# Fitting a nanobody to a bacterial nucleotidyl transferase domain

A phenylalanine on a helix, with leucines for neighbours, was the most distinctive residue of this site on a bacterial polymerase nucleotidyl transferase domain-containing protein. All structures and outcomes here were computed, and none was tested experimentally.

Target sequence: MNIDDIINFIKNNKKILKEQYGVVKIGIFGSFVKNNIKDDSDIDIVIEMDKESKTLHNFLELKRYLEKNLQREVDLGIESNLKQAVKKEIKSEIIYAY

Starting nanobody: QVQLQESGGGLVQPGGSLRLSCAASGSTFSRYAMGWYRQPPGKQREWVATIFSLGNTFYADSVKGRFAISRDNAKNTVYLQMNDLKPEDTAVYYCNAFLRKGESWGQGTQVTVSS

Modelled complex:
């Protein structure tokens, strides 16, 4: 599995991501973007969610949905809830799946 | 496998503040979701707050606006800043580390809020 596979999955499932999980923006960063993929590499995903969807339950269900469909552990974060320093650090490497 | 040790509990008056710490050892701390739970006297353990590996935080309604969870990955430590403490916050507070297949728990630290 490579970054193109992940992007294609996201594009093909944007309706579910929006309607069931409130995802309005989604991107990939980390080892899959840097092309430094190992057998146990996590997929690093950053999202934005609408306000009503920002609950622990919904966050965990979305994480499980992504992990099941991508067959890998997902390190998930909500961009707007990140500290500014962390957001600035990852923003230069994020590839958004539009 | 991660081992957890809480500290910072104690006796405090209503309206006071405490900062709990949880030191982690033995694994890749930065990949864990970290949390705080509490067990009030005679009650079941209840969730308080969670911080994920990328820093996203979630809180129980009863502590929103009063408690703040944070982490310092360089020090392998998670914190719970507790402000505006109330008698109902009296509990043993437990640190928790969660990764997909397993959980680790600390031994707990007593917080007592008494007038």
């Amino acid at each position: 599995m490579n970054i193109d596979d992940i992007i294609n999955f996201i594009k093909n499932n944007k309706k579910i991501l929006k309607e069931q999980y409130g995802v309005v923006k989604i991107g990939i960063f980390g080892s899959f973007v840097k092309n430094n993929i190992k057998d146990d590499s996590d997929i690093d995903i950053v999202i934005e969610m609408d306000k009503e969807s920002k609950t622990l339950h919904n966050f965990l269900e979305l994480k499980r949905y992504l992990e099941k469909n991508l067959q890998r552990e997902v390190d998930l974060g909500i961009e707007s809830n990140l500290k500014q320093a962390v957001k600035k650090e990852i923003k230069s490497e994020i590839i958004y799946a539009y | 496998q991660v081992q957890l040790q809480e500290s910072g509990g104690g006796l405090v008056q209503p309206g006071g503040s405490l900062r709990l710490s949880c030191a982690a050892s033995g694994s890749t701390f930065s990949r864990y979701a970290m949390g705080w739970y509490r067990q009030p006297p005679g009650k079941q353990r209840e969730w308080v707050a969670t911080i994920f590996s990328l820093g996203n935080t979630f809180y129980a309604d009863s502590v929103k606006g009063r408690f703040a969870i944070s982490r310092d990955n360089a020090k392998n430590t998670v914190y719970l800043q507790m402000n505006d403490l109330k008698p109902e916050d009296t509990a043993v507070y437990y640190c928790n580390a969660f990764l997909r297949k397993g959980e680790s728990w600390g031994q707990g630290t007593q917080v007592t809020v008494s007038s």

Numbering runs sequentially along each chain and follows no antibody scheme. Mutations always belong to the binder, and each mutant was compared with the baseline, the best design up to that point.

## The CDR loops and position 58

T28N, L54F, N56S and L99N together made binding less likely, by the model. Neither this mutant, altered in all three CDRs, nor the starting nanobody could be placed reliably on the target, so contacts could not explain the drop.

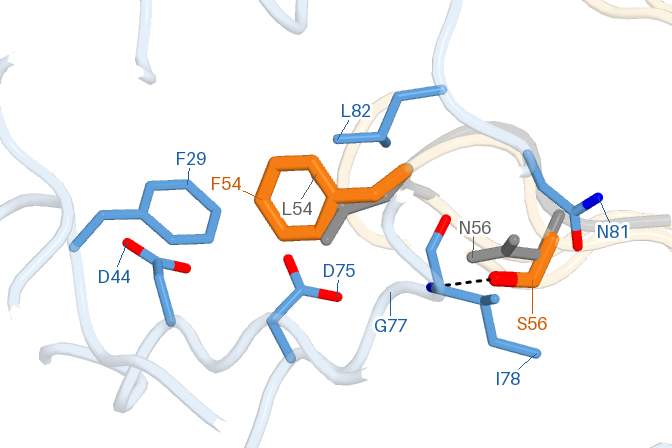
Binder mutations L54F and N56S are shown near target F29, D75 and I78, with old side chains gray, new ones orange and target residues blue. Here and below, any dashes link polar atoms that lie close in one sampled model; a bond that most other predictions lack is treated as absent in the text.

F58L, in CDR2, also lowered the predicted chance of binding. It traded an aromatic ring for a smaller branched side chain, and the placement remained uncertain.

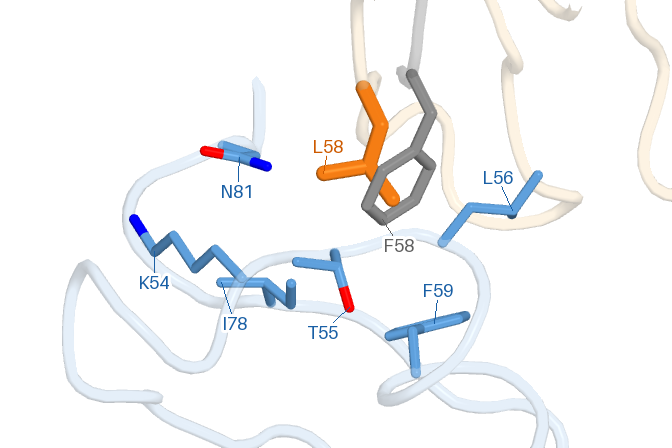
F58L is shown with target T55, L56 and F59.

With F58E, the model again found binding less likely. A negative charge replaced a hydrophobic ring, but there was no dependable complex to interpret. The starting sequence remained the baseline.

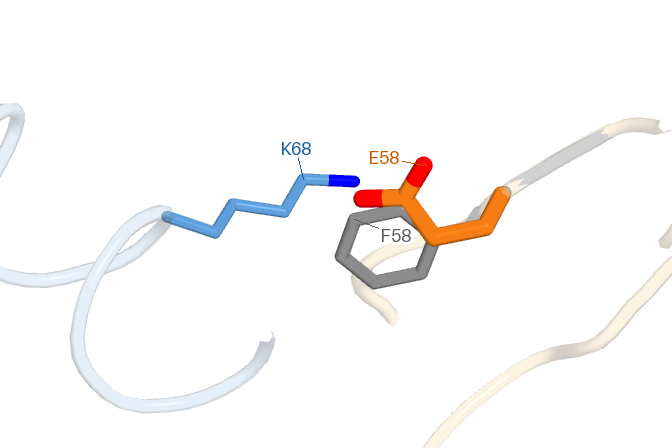
F58E is shown near target K68, with the old binder laid onto the new pose.

## CDR2 and the target strand

S53G made the nanobody more likely to bind, by the model, and was carried forward. A defined complex emerged, in which binder G53 grazed target D75, while binder N56 lay against target G77 and I78 and hydrogen-bonded to the latter's backbone. Glycine made so little contact that its benefit may have come from letting CDR2 bend differently in this background.

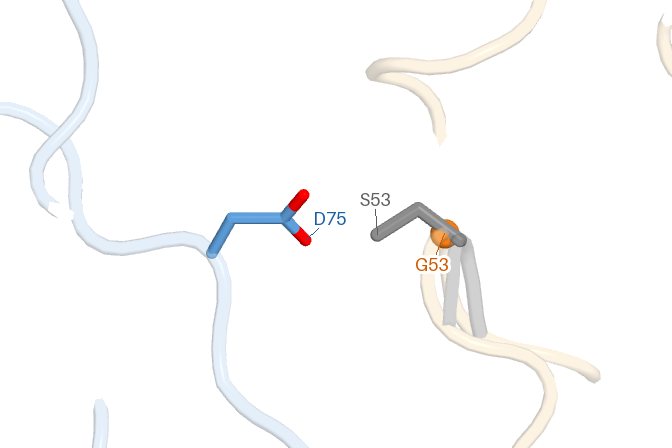
S53G is shown beside target D75.

The combination of T28N, G53S, N56S and K101R was predicted less likely to bind, and the defined placement disappeared. Binder T28 and K101 had made no lasting contact, so suspicion fell on CDR2, where the glycine was undone and the shorter S56 might not have reached the backbone of target I78. These effects could not be separated.

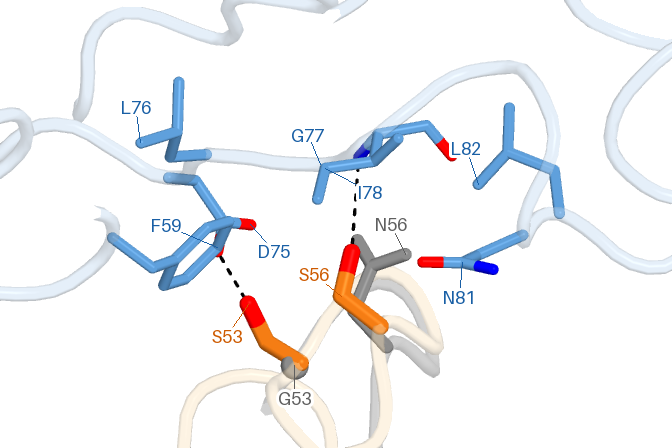
N56S and G53S are shown along target D75, G77 and I78.

## CDR3 and the acidic loops

L99R made binding far more likely in the model and joined the baseline. Binder L99 had found no consistent partner, whereas R99 rested against target E73 and formed a salt bridge with it. The neighbouring binder R100 also gained contacts with target E67 and R72, plus a backbone hydrogen bond to target E73. A long, positive side chain reaching a carboxylate plausibly anchored this stretch of CDR3.

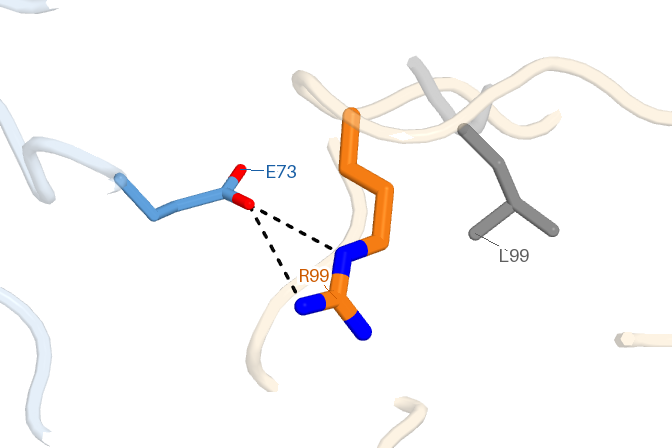
L99R is shown with target E73.

R31I, N56G, F58L and R100G, taken together, left the design far less likely to bind, by the model, and without a reliable placement. All four binder residues had been engaged: R31 in a salt bridge with target D42, N56 at the strand, F58 against target T55, L56 and F59, and R100 around target E73. No single loss could be blamed.

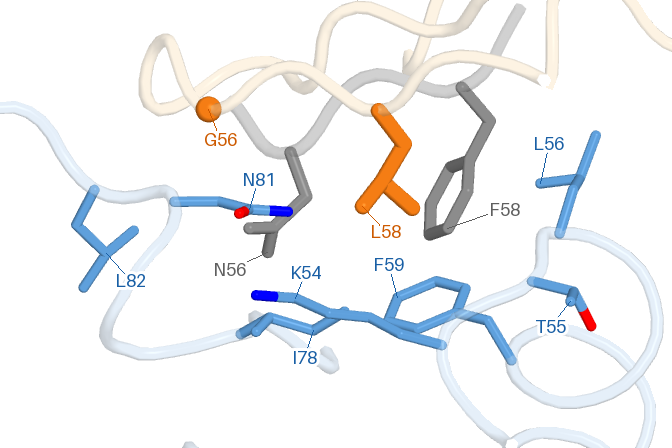
F58L and N56G are shown with target L56, F59 and I78.

## The strand edge and the helix face

N56D left the predicted chance of binding about the same and was not kept. Aspartate preserved the hydrogen bond to the backbone of target I78, exchanged contact with target G77 for F59, and added a hydrogen bond to target N81. Binder F52 also reached target K63. The extra contacts brought no clear gain, perhaps because partly burying a charge has its own cost.

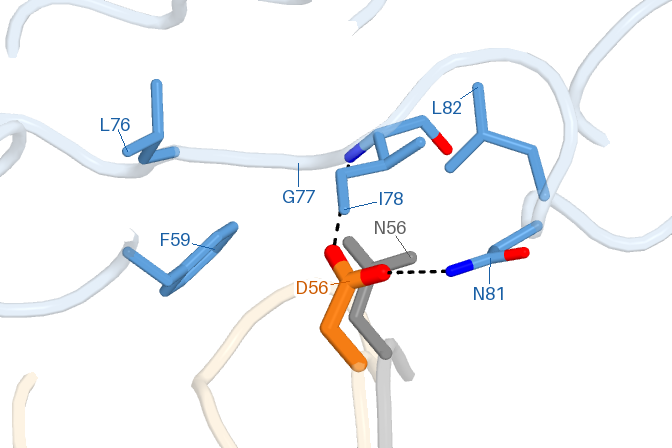
N56D is shown among target F59, I78 and N81.

After L54Y, the model rated binding far less likely. Like leucine, tyrosine sat against target F29 and D75, and it even added a hydrogen bond to target D44. The contacts did not explain the loss, although the larger, stiffer ring may have fitted poorly.

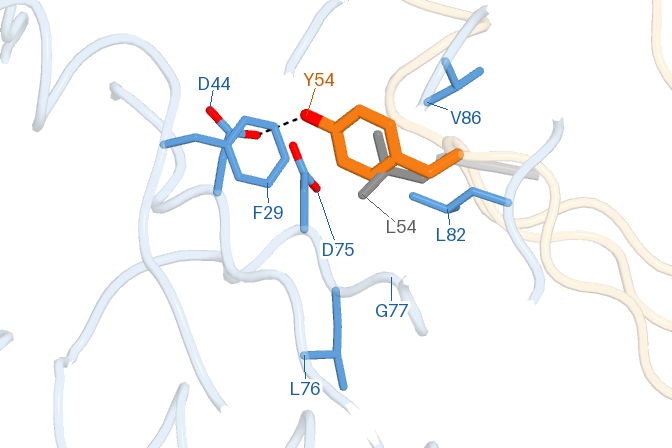
L54Y is shown with target F29, D44 and D75.

The mutant carrying F52M, L54R, R99L and R100K was far less likely to bind, by the model, which could no longer place it with confidence. It gave up the binder F52 ring that had covered target L56, F59 and L60, put a charge where binder L54 had met target F29, and removed the salt bridge to target E73. Reversing L99R probably contributed, given that mutation's effect alone.

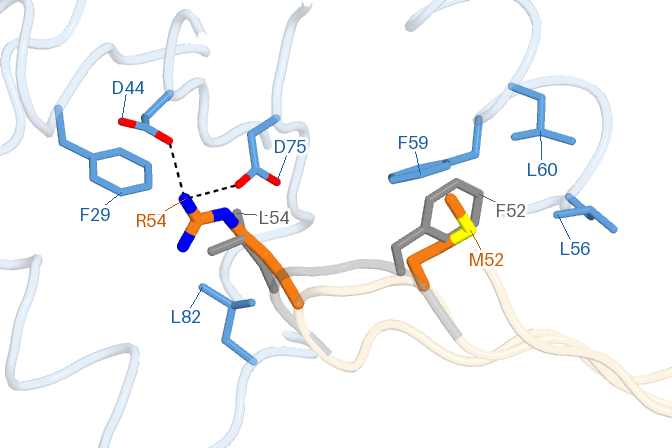
L54R and F52M are shown with target F29, L56, F59 and L60.

For T50A, F52T, L54F and F98R, predicted binding was also far less likely, although a defined complex survived. Binder A50 still met target L56, and F54 spread onto target L76, G77 and L82. However, binder T52 kept only target F59, and R98 lost the contact that F98 had made with target L60. Thinner coverage of the helix leucines was one plausible cause, and a ring at binder position 54 was another.

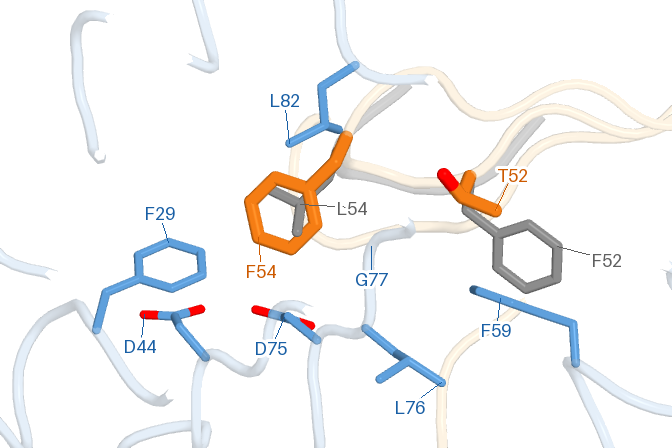
L54F and F52T are shown with target F29, F59, D75 and L82.

F98Y made no appreciable difference to the modelled likelihood of binding, so phenylalanine stayed. The ring still leaned on target L60, and the new hydroxyl hydrogen-bonded to target R64. This suggested that the shared ring mattered more than the added polar bond.

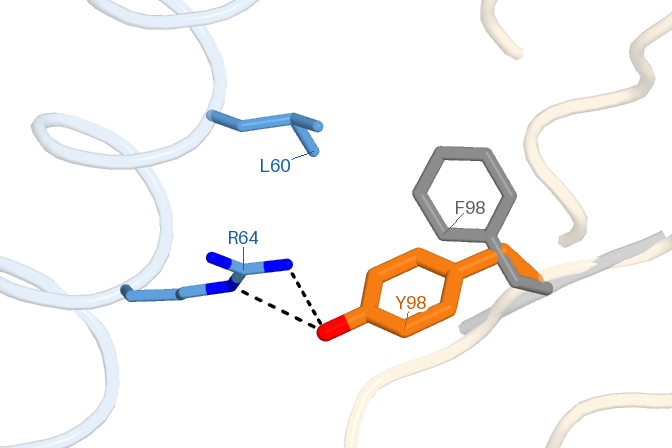
F98Y is shown with target L60 and R64.

F58S alone made binding far less likely, by the model, and left the placement uncertain. A small, polar serine presumably could not replace the ring that had lain across target T55, L56 and F59. That reading also fitted the earlier setbacks with leucine and glutamate at this position.

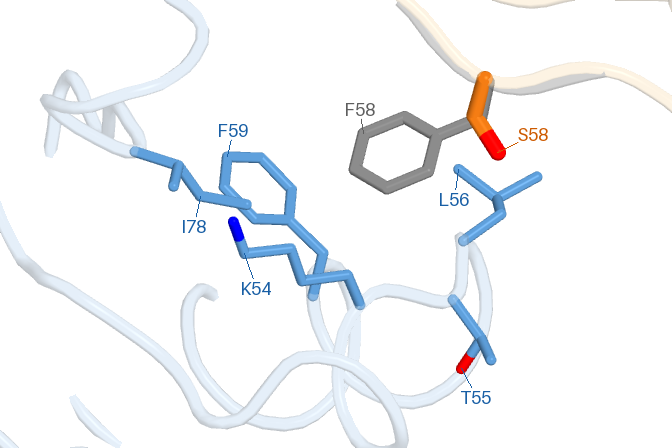
F58S is shown near target T55, L56 and F59, with the mutant laid onto the baseline's pose.

Combining T50W, F52I, F58L and K101Y cut the predicted chance of binding sharply, and no trustworthy complex remained. Binder T50, F52 and F58 had all met target L56, while binder K101 had only brushed target E73. Two rings became aliphatic side chains and a small neighbour became bulky, so hydrophobicity may have been insufficient without a matching shape.

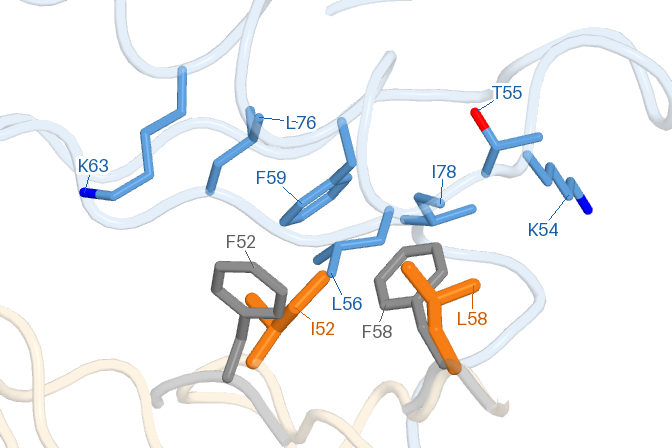
F52I and F58L are shown near target L56, F59 and K63, with the mutant laid onto the baseline's pose.

## CDR1 and the CDR2 turn

A33V, G53S, G55F and N56D together were more likely to bind, by the model, and all four were kept. Binder V33 reached target K63, where alanine had made no stable contact, and S53 hydrogen-bonded to target D75. Binder D56 repeated its bonds to target I78 and N81, while F55, like the glycine before it, had no regular partner.

No one mutation could take the credit, and N56D alone had been neutral. Serine's return showed that glycine was not essential at binder position 53, where the preference probably depended on the surrounding sequence.

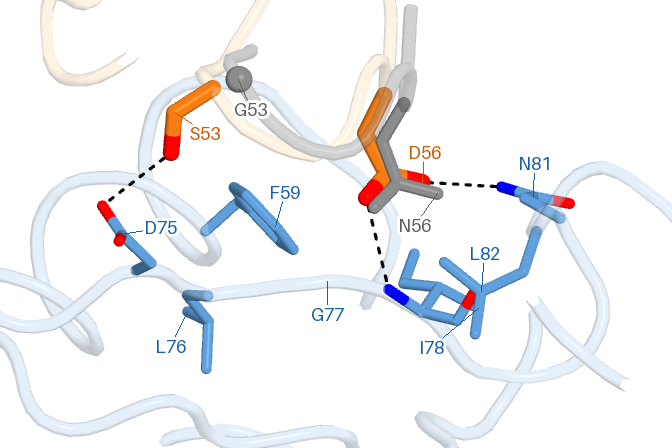
N56D and G53S are shown with target F59, D75, I78 and N81.

With T28G, the design was about as likely to bind as the baseline, by the model, and the mutation was dropped. Neither residue held a contact with the target, although binder R31 lost its packing against target D42.

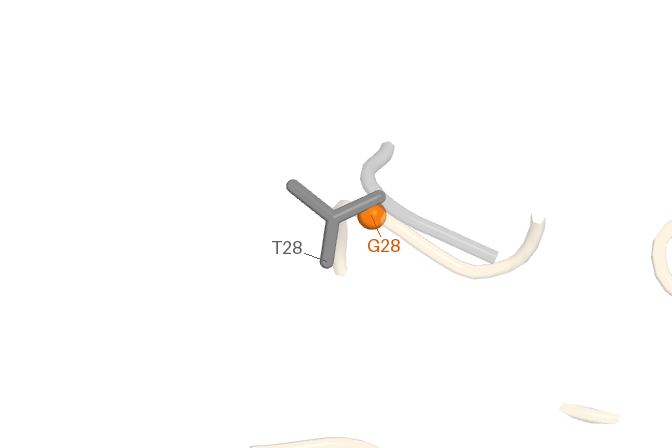
T28G is shown with no target residue close enough to be drawn.

## The whole interface

The best design carried A33V, G55F, N56D and L99R. It had a confidently predicted interface and was far more likely to bind than the starting nanobody, by the model.

Its sequence: QVQLQESGGGLVQPGGSLRLSCAASGSTFSRYVMGWYRQPPGKQREWVATIFSLFDTFYADSVKGRFAISRDNAKNTVYLQMNDLKPEDTAVYYCNAFRRKGESWGQGTQVTVSS

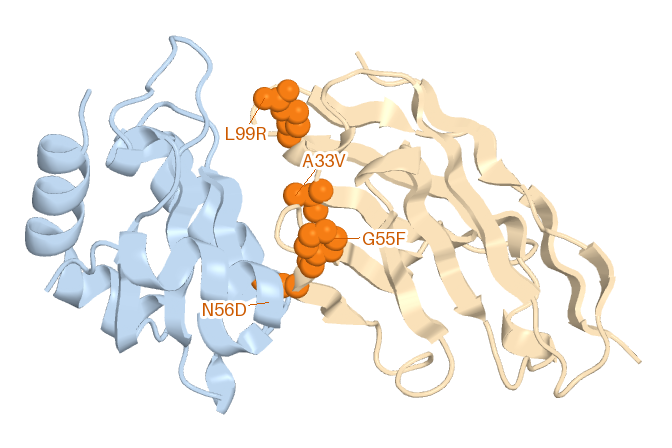
The final complex is shown with the target pale blue, the binder pale orange and side chains that differ from the start as orange spheres.

The predictions favored aromatic cover for the helix face formed by target L56, F59 and L60. Binder F52, F58 and F98 supplied it, supported by W47 and T50. The evidence was clearest for F58, and tyrosine was tolerated at 98.

Along the target strand, they favored leucine at binder position 54 and asparagine or aspartate at 56 to hydrogen-bond with the backbone of target I78. Binder position 53 took glycine or serine, depending on context.

At the acidic loops, they favored arginine, above all binder R99 opposite target E73. Binder R100 lay alongside it and R31 paired with target D42, though neither was tested alone.

The changes to avoid, by the model, were shrinking or charging binder F58, placing tyrosine at 54, and replacing several interface rings or arginines at once. An added hydrogen bond did not by itself make predicted binding more likely.